# Designing a nanobody against a YCII-related protein

The target is a bacterial YCII-related domain-containing protein, possibly just one domain of it.

Target sequence: MENRTKSKFLVIYQDLNYDIPFTPELSDELTKKHVEHCRDLDSRGILFLCGPVMGEEKGMFILSAESLEEAEDCVNRDPFIINKCYKSYVINEIEEANAGNNYLLEKYLSGE

Starting nanobody: QVQLAESGGGLVQPGGSLRLSCSASGGTDFILIMGWYRQAPGKQRELVASIGMKSGGTTNYADSVKGRFTISRDNVEKRVYLEMNNLKPEDTAVYYCNAAKLIGSYWGQGTQVTVSS

In silico complex, binder last:
């Protein structure tokens, strides 16, 4: 049976924008605002996991949201997105596989 | 956790030249811009020059150093250089390397430049 209250969404921030005229002060301020954004999402039960994707200079979020529209709204309010620190992002719904659902084995075997 | 190492400071006569070098190591992914700031005793730290860390990256200079200082970079090794020509006593300061990442900025420990007769 599908859980209809929340889904997981993988967000990838991409195309890091080197054209922004960063100063040390701007970098520090955006970092603080980005962390505040992350804390807000966490306090609302939306943030599952986030972090930099090392080696590719991308950002990653996994959001637990009621819809794609909600996930997009969260992303569009991120100071990194507002200030165009990344030129683009993609969002895709994902299905969580973990030890609790035996990496989806039971769903596969039940024909769901 | 970027670590910055500066070199090249020293004592020079007015009209002389120095070349500063700064290398970044550790977590160097996401470094967008590197540059040099300076601070004389009793003064606030001020930008000297900065450069974007991608091919075609924009340079920026304080008005007081334009035409005398040149910043350049080596993106592969995350290293920047400051060529300082026609040095004047007012250029005397501690020069700090800075790396601005998307998340956070980092400072070197500084190198002394003294321009004195």
């Amino acid at each position: 049976m599908e859980n209809r209250t929340k889904s997981k969404f993988l967000v990838i921030y991409q195309d890091l924008n080197y054209d922004i005229p960063f100063t040390p002060e701007l970098s520090d301020e955006l970092t603080k605002k980005h962390v505040e954004h992350c804390r807000d999402l966490d306090s609302r039960g939306i943030l599952f996991l986030c972090g930099p994707v090392m080696g590719e200079e991308k950002g990653m979020f996994i959001l637990s949201a009621e819809s794609l529209e909600e996930a997009e709204d969260c992303v569009n309010r991120d100071p990194f997105i507002i200030n165009k620190c990344y030129k683009s992002y993609v969002i895709n719904e994902i299905e969580e596989a973990n030890a609790g659902n035996n990496y989806l084995l039971e769903k596969y075997l039940s024909g769901e | 956790q970027v670590q910055l190492a500066e070199s090249g400071g020293g004592l020079v006569q007015p009209g002389g030249s120095l070349r500063l070098s700064c290398s970044a190591s550790g977590g160097t992914d996401f470094i967008l811009i590197m540059g040099w700031y300076r601070q004389a005793p009793g003064k606030q730290r001020e930008l000297v020059a900065s450069i974007g860390m991608k091919s075609g990256g924009t340079t920026n200079y304080a008005d007081s150093v334009k035409g005398r200082f040149t910043i350049s970079r080596d993106n592969v090794e995350k290293r920047v250089y400051l060529e300082m020509n026609n040095l004047k006593p007012e250029d005397t300061a501690v020069y700090y390397c800075n790396a601005a990442k998307l998340i956070g900025s980092y400072w070197g420990q500084g190198t002394q430049v003294t321009v004195s007769s």

The site on the target includes the loop from L16 to T23, the helical residues P24, S27, D28, T31 and F80, a patch from P52 to K58, and C85 and Y86. Numbering is sequential along each chain rather than by an antibody scheme.

Nothing here has been made or tested, so structures and binding outcomes alike are predictions. Every substitution is in the nanobody, and each variant is compared with the parent sequence, the best design so far.

## 1. What does D29T + L102F do?

Computed binding goes down sharply. In the parent sequence, D29 in CDR1 rests on target M54 and hydrogen-bonds to the target's G55 backbone, while L102 in CDR3 nestles among target F22, F80, C85 and Y86. The variant has no reliable modelled placement, so neither substitution can be singled out.

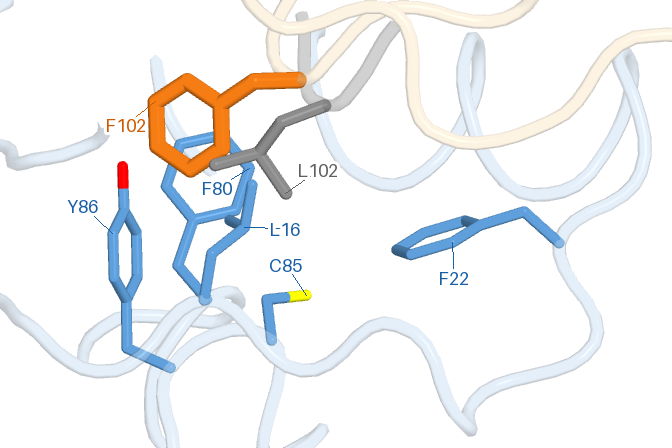
L102F is shown near target F22, F80 and Y86, with the old side chain gray, the new one orange and target residues blue. Dashes in these pictures mark polar contacts in a single prediction; the text follows the consensus of the predictions, so the two can differ.

## 2. How does I31L + L32R fare in CDR1?

This variant ranks far worse. Binder I31 only grazes the target, but L32 lies against target L16, Y18 and F22. Arginine's charge plausibly suits that hydrophobic surface poorly, though the variant's position is too uncertain to confirm this.

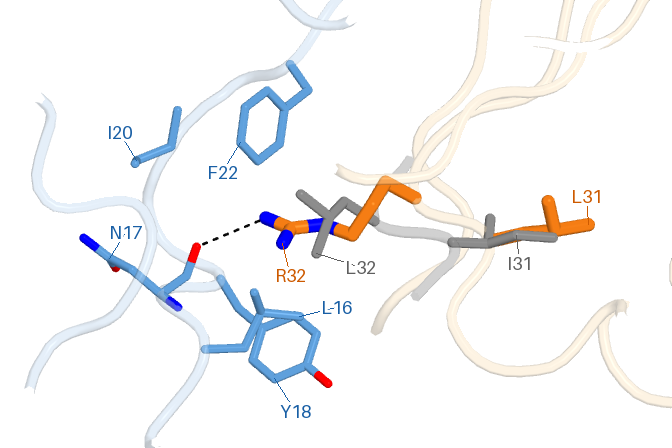
I31L + L32R is shown with target L16, Y18 and F22.

## 3. What about K54W + I103V?

It is predicted to bind much worse. Binder K54 in CDR2 leans on target Y18, and I103 in CDR3 on target T31 and F80. Tryptophan trades a flexible charged chain for a bulky ring, while valine shortens a packing side chain. With no dependable structure, either could be responsible.

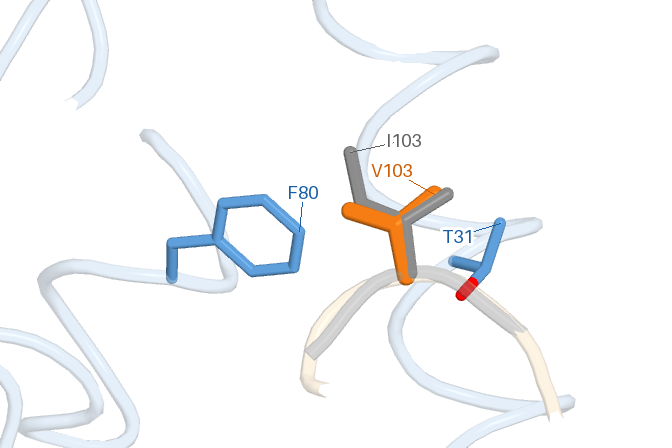
I103V is shown with target T31 and F80.

## 4. What happens when L102F + I103V come together?

The pair is inferior by the score. Both CDR3 residues originally touch target F80, and enlarging one while shrinking the other may spoil their shared fit. That remains a guess, since the model cannot place this variant with confidence.

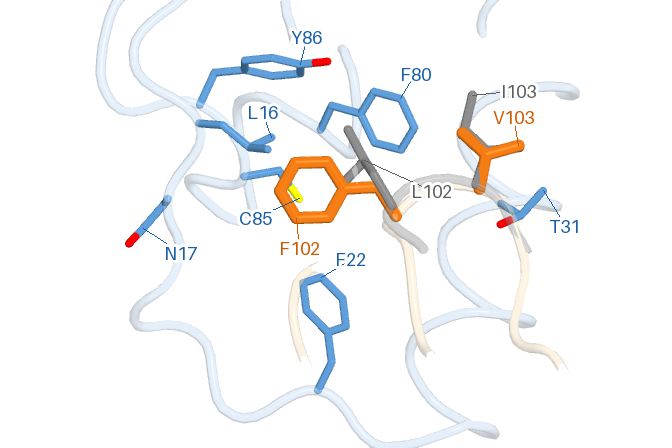
L102F + I103V is shown with target F22, T31, F80 and Y86.

## 5. Where does I33Y + N98R lead?

Computed binding goes down. Binder I33 in CDR1 sits against target F22, and N98 in CDR3 against target P24. Both replacements are larger and might crowd this stretch, but no trustworthy complex emerges to show it.

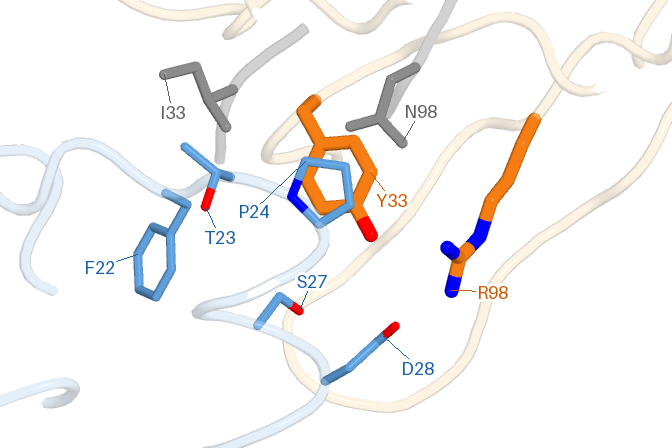
I33Y + N98R is shown with target F22, T23 and P24.

## 6. What does D29F do alone?

It ranks worse, and the binding arrangement becomes uncertain. Phenylalanine removes a negative charge close to target E57, but cannot make aspartate's hydrogen bond to the target's G55 backbone. Relieving the repulsion with a large hydrophobic ring apparently does not pay at this CDR1 position.

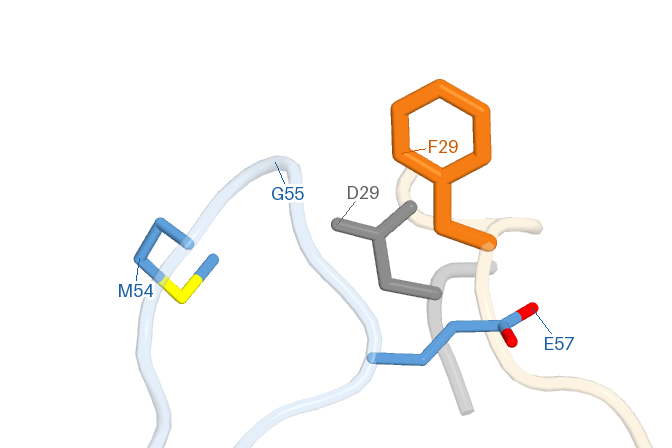
D29F is shown with target M54, G55 and E57.

## 7. How does G52Q + A100T compare?

It is superior by the score and becomes the parent sequence. Binder G52 in CDR2 has no lasting contact, whereas glutamine reaches the target's Y18 backbone with a hydrogen bond. In CDR3, threonine, like alanine, only brushes target F22, T23 and S27, adding a light touch on P24.

Elsewhere, binder L102 gains a backbone hydrogen bond to target S27, and S105 loses its side-chain bond to target D28. Glutamine's reach is an attractive explanation, but the two substitutions are not separated.

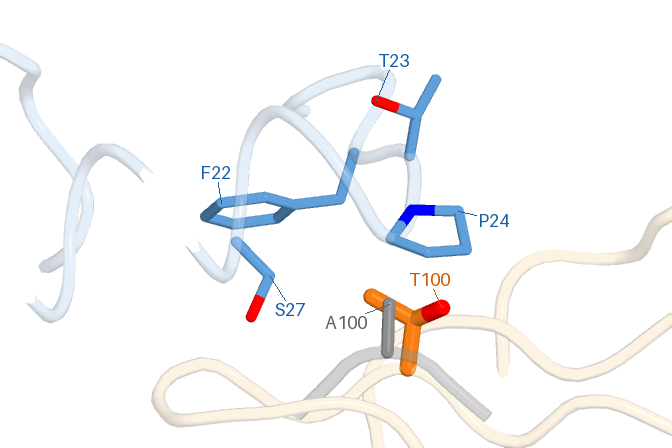
A100T is shown with target F22, T23, P24 and S27.

## 8. What comes of M53V + L102F?

Predicted binding goes down steeply. In CDR2, valine gives up methionine's faint touch on target Y18. Binder F102 keeps leucine's packing partners, adds target L16, and moves its backbone hydrogen bond from target S27 to T31.

Meanwhile, binder K54 loses a salt bridge with target D19, and I103 leaves target T31. The ring may fit only by displacing its neighbours. Every variant carrying L102F ranks worse, though always with a second substitution.

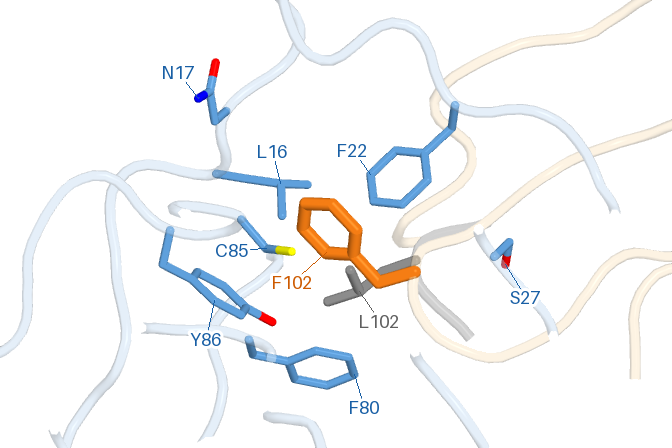
L102F is shown with target L16, F22, F80 and Y86.

## 9. What is the effect of K54I + S105I?

The variant is far inferior by the score. Binder K54 contacts target Y18 and pairs with D19, while S105 in CDR3 lies on target P24. Isoleucine can offer neither lysine's charge nor serine's hydroxyl, which may matter beside the target's acidic D19 and D28. No credible placement is available to check this.

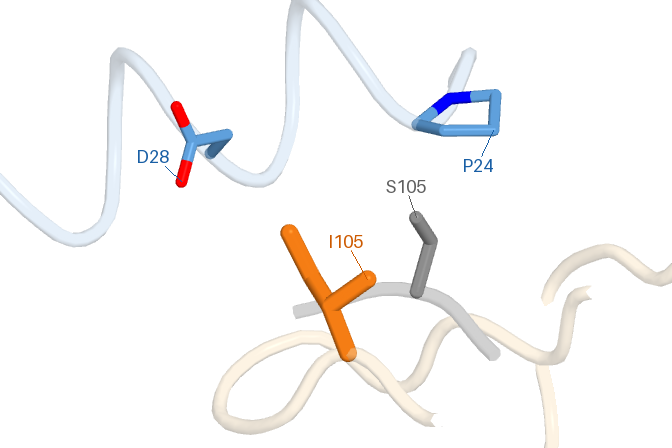
S105I is shown with target P24 and D28.

## 10. How does CDR3 respond to N98A + G104N?

The nanobody is predicted to bind worse. Alanine drops asparagine's marginal contact with target P24. Binder G104 makes backbone hydrogen bonds to target S27 and T31, but N104 merely skims S27, although neighbouring I103 picks up a backbone bond to target T31. Having no side chain may let glycine bring the loop close to this helix.

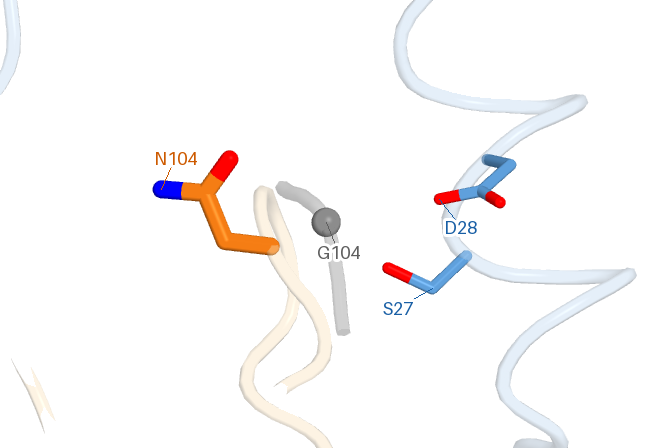
G104N is shown with target S27 and D28.

## 11. What does I33S change?

Computed binding goes up, and the substitution is carried forward. Isoleucine lies against target P21 and F22, whereas serine hydrogen-bonds to the F22 backbone. Binder T100 now settles against target F22 and T23, and F30 against target L16, while Q52 loses its bond to target Y18.

This substitution stands alone, so it earns the credit. A small polar side chain probably suits the exposed backbone and lets neighbouring residues approach.

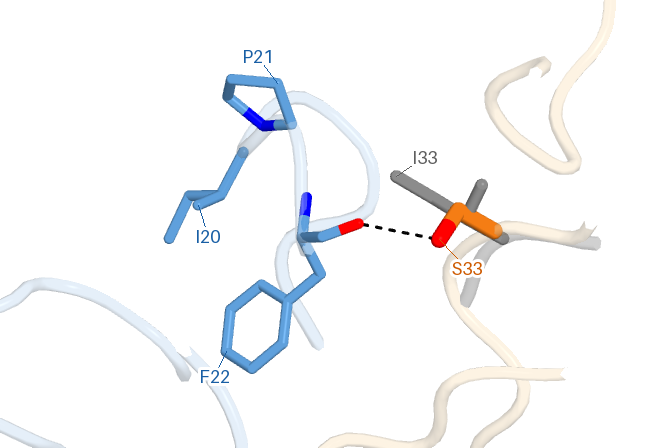
I33S is shown with target I20, P21 and F22.

## 12. What follows from F30Q + S33Y in CDR1?

This pair ranks much worse. Binder F30 spreads across target L16, P52, E57 and K58, with a backbone hydrogen bond to E57. Glutamine bonds to the target's E56 and K58 backbones instead, but gives up the packing on P52 and K58. Tyrosine replaces serine's hydrogen bond with packing on target P21 and F22.

Binder K54 also switches its salt bridge from target D19 to E57. The new contacts seem poor compensation for losing the phenyl ring and the small hydroxyl group, though the blame cannot be divided.

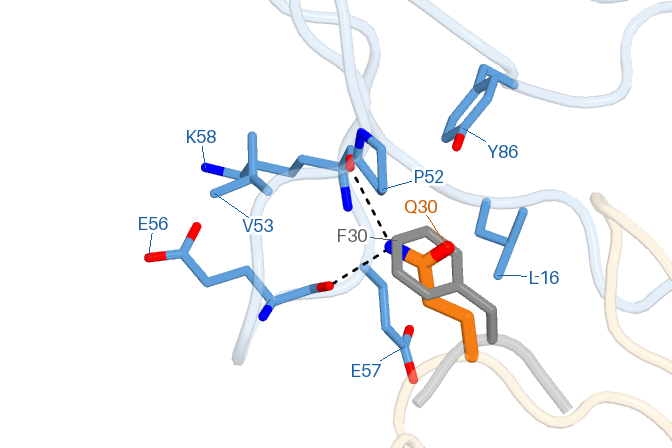
F30Q is shown with target L16, P52, E56, E57 and K58.

## 13. What about L32D by itself?

It is predicted to bind far worse. Aspartate still touches target F22 and hydrogen-bonds to its backbone, but abandons leucine's contacts with target L16 and Y18. Binder F30 also leaves target L16, and D29 loses its bond to target G55.

Burying a charge costs it favourable contact with water. Together with the variant carrying L32R, this suggests the patch needs a hydrophobic partner.

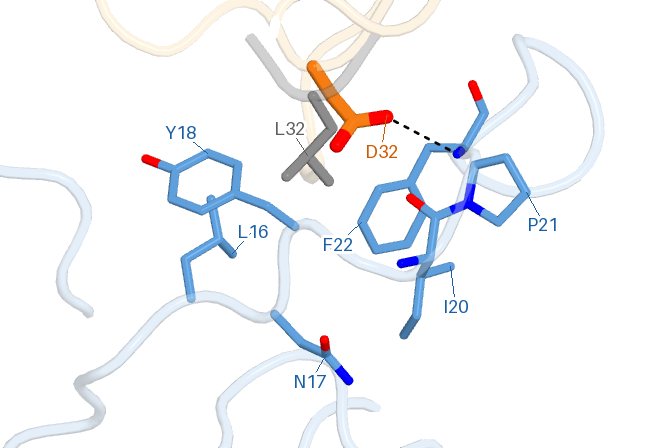
L32D is shown with target L16, Y18 and F22.

## 14. Where does T100A + S105N land?

Computed binding is essentially unchanged, and the parent sequence stays. In CDR3, alanine keeps threonine's contact with target F22 but loses T23. Asparagine remains on target P24, as serine does, and adds hydrogen bonds to that residue's backbone and to target D28. Binder N98 gains packing on target P24, while L102 loses its bond to target S27. The gains and losses may simply cancel.

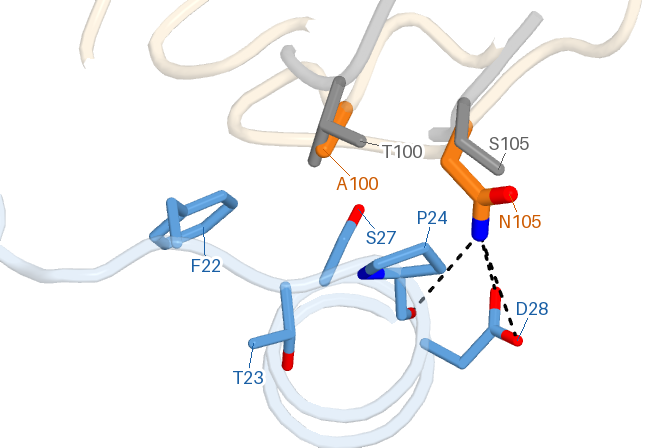
T100A + S105N is shown with target F22, T23, P24 and D28.

## 15. How does F30Y + G104I turn out?

It is inferior by the score, and by a wide margin. In CDR1, tyrosine retains target L16 and E57 but loses phenylalanine's packing on P52 and K58 and its backbone hydrogen bond. In CDR3, isoleucine forfeits glycine's backbone bond to target S27, and binder I103 slips off target T31. Both positions may lack room for extra atoms, though neither is changed alone.

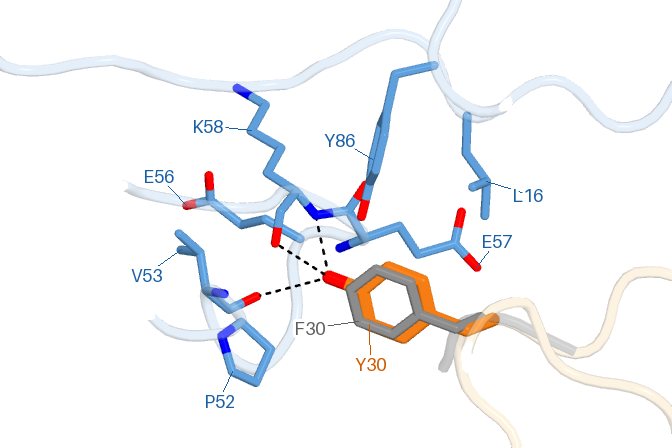
F30Y is shown with target L16, P52, E57 and K58.

## 16. What does D29N + T100A do?

The variant ranks better and becomes the parent sequence. In CDR1, asparagine stays against target E57 without aspartate's repelling charge, and its hydrogen bond goes to the target's M54 backbone instead of G55. In CDR3, the restored alanine keeps target F22 and releases T23.

Binder S105 regains backbone and side-chain bonds to target D28, while F30 leaves target L16 and L102 lets go of target F22 and S27. Removing the charge while keeping an aspartate-like shape, which neither threonine nor phenylalanine does, plausibly helps. Still, D29N is never tried alone.

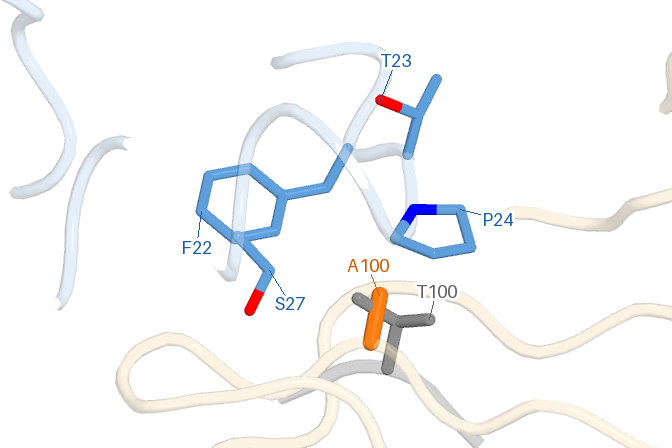
T100A is shown with target F22, T23, P24 and S27.

## What does this target want from a binder?

The best design overall carries D29N + I33S + G52Q. It ranks far better than the start, with a confidently predicted interface.

Final nanobody: QVQLAESGGGLVQPGGSLRLSCSASGGTNFILSMGWYRQAPGKQRELVASIQMKSGGTTNYADSVKGRFTISRDNVEKRVYLEMNNLKPEDTAVYYCNAAKLIGSYWGQGTQVTVSS

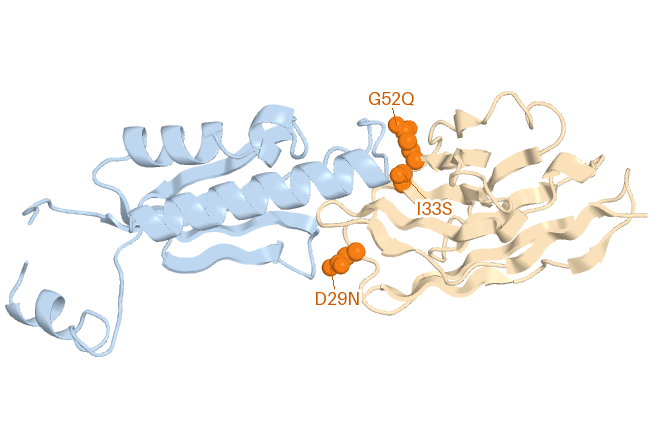
The whole final complex shows the target in pale blue, the binder in pale orange and side chains differing from the start as orange spheres.

The predictions favor hydrophobic anchors: binder F30 on target P52, E57 and K58, L32 on target L16, Y18 and F22, and L102 and I103 around target F80. Binder G104 and S105 hydrogen-bond to the helix bearing target S27, D28 and T31, while framework Y37 and W107 cover target P24.

Around these, the favored residues are polar: neutral N29 beside target E57, small S33 at the target's F22 backbone, and Q52 and positively charged K54 at target D19. Binder position 100 accommodates alanine or threonine.

The predictions argue most directly against a charge at binder position 32 and a bulky ring at 29. On the weaker evidence of paired substitutions, they also discourage replacing F30 or K54, shortening I103, and adding bulk at 33, 102 or 104.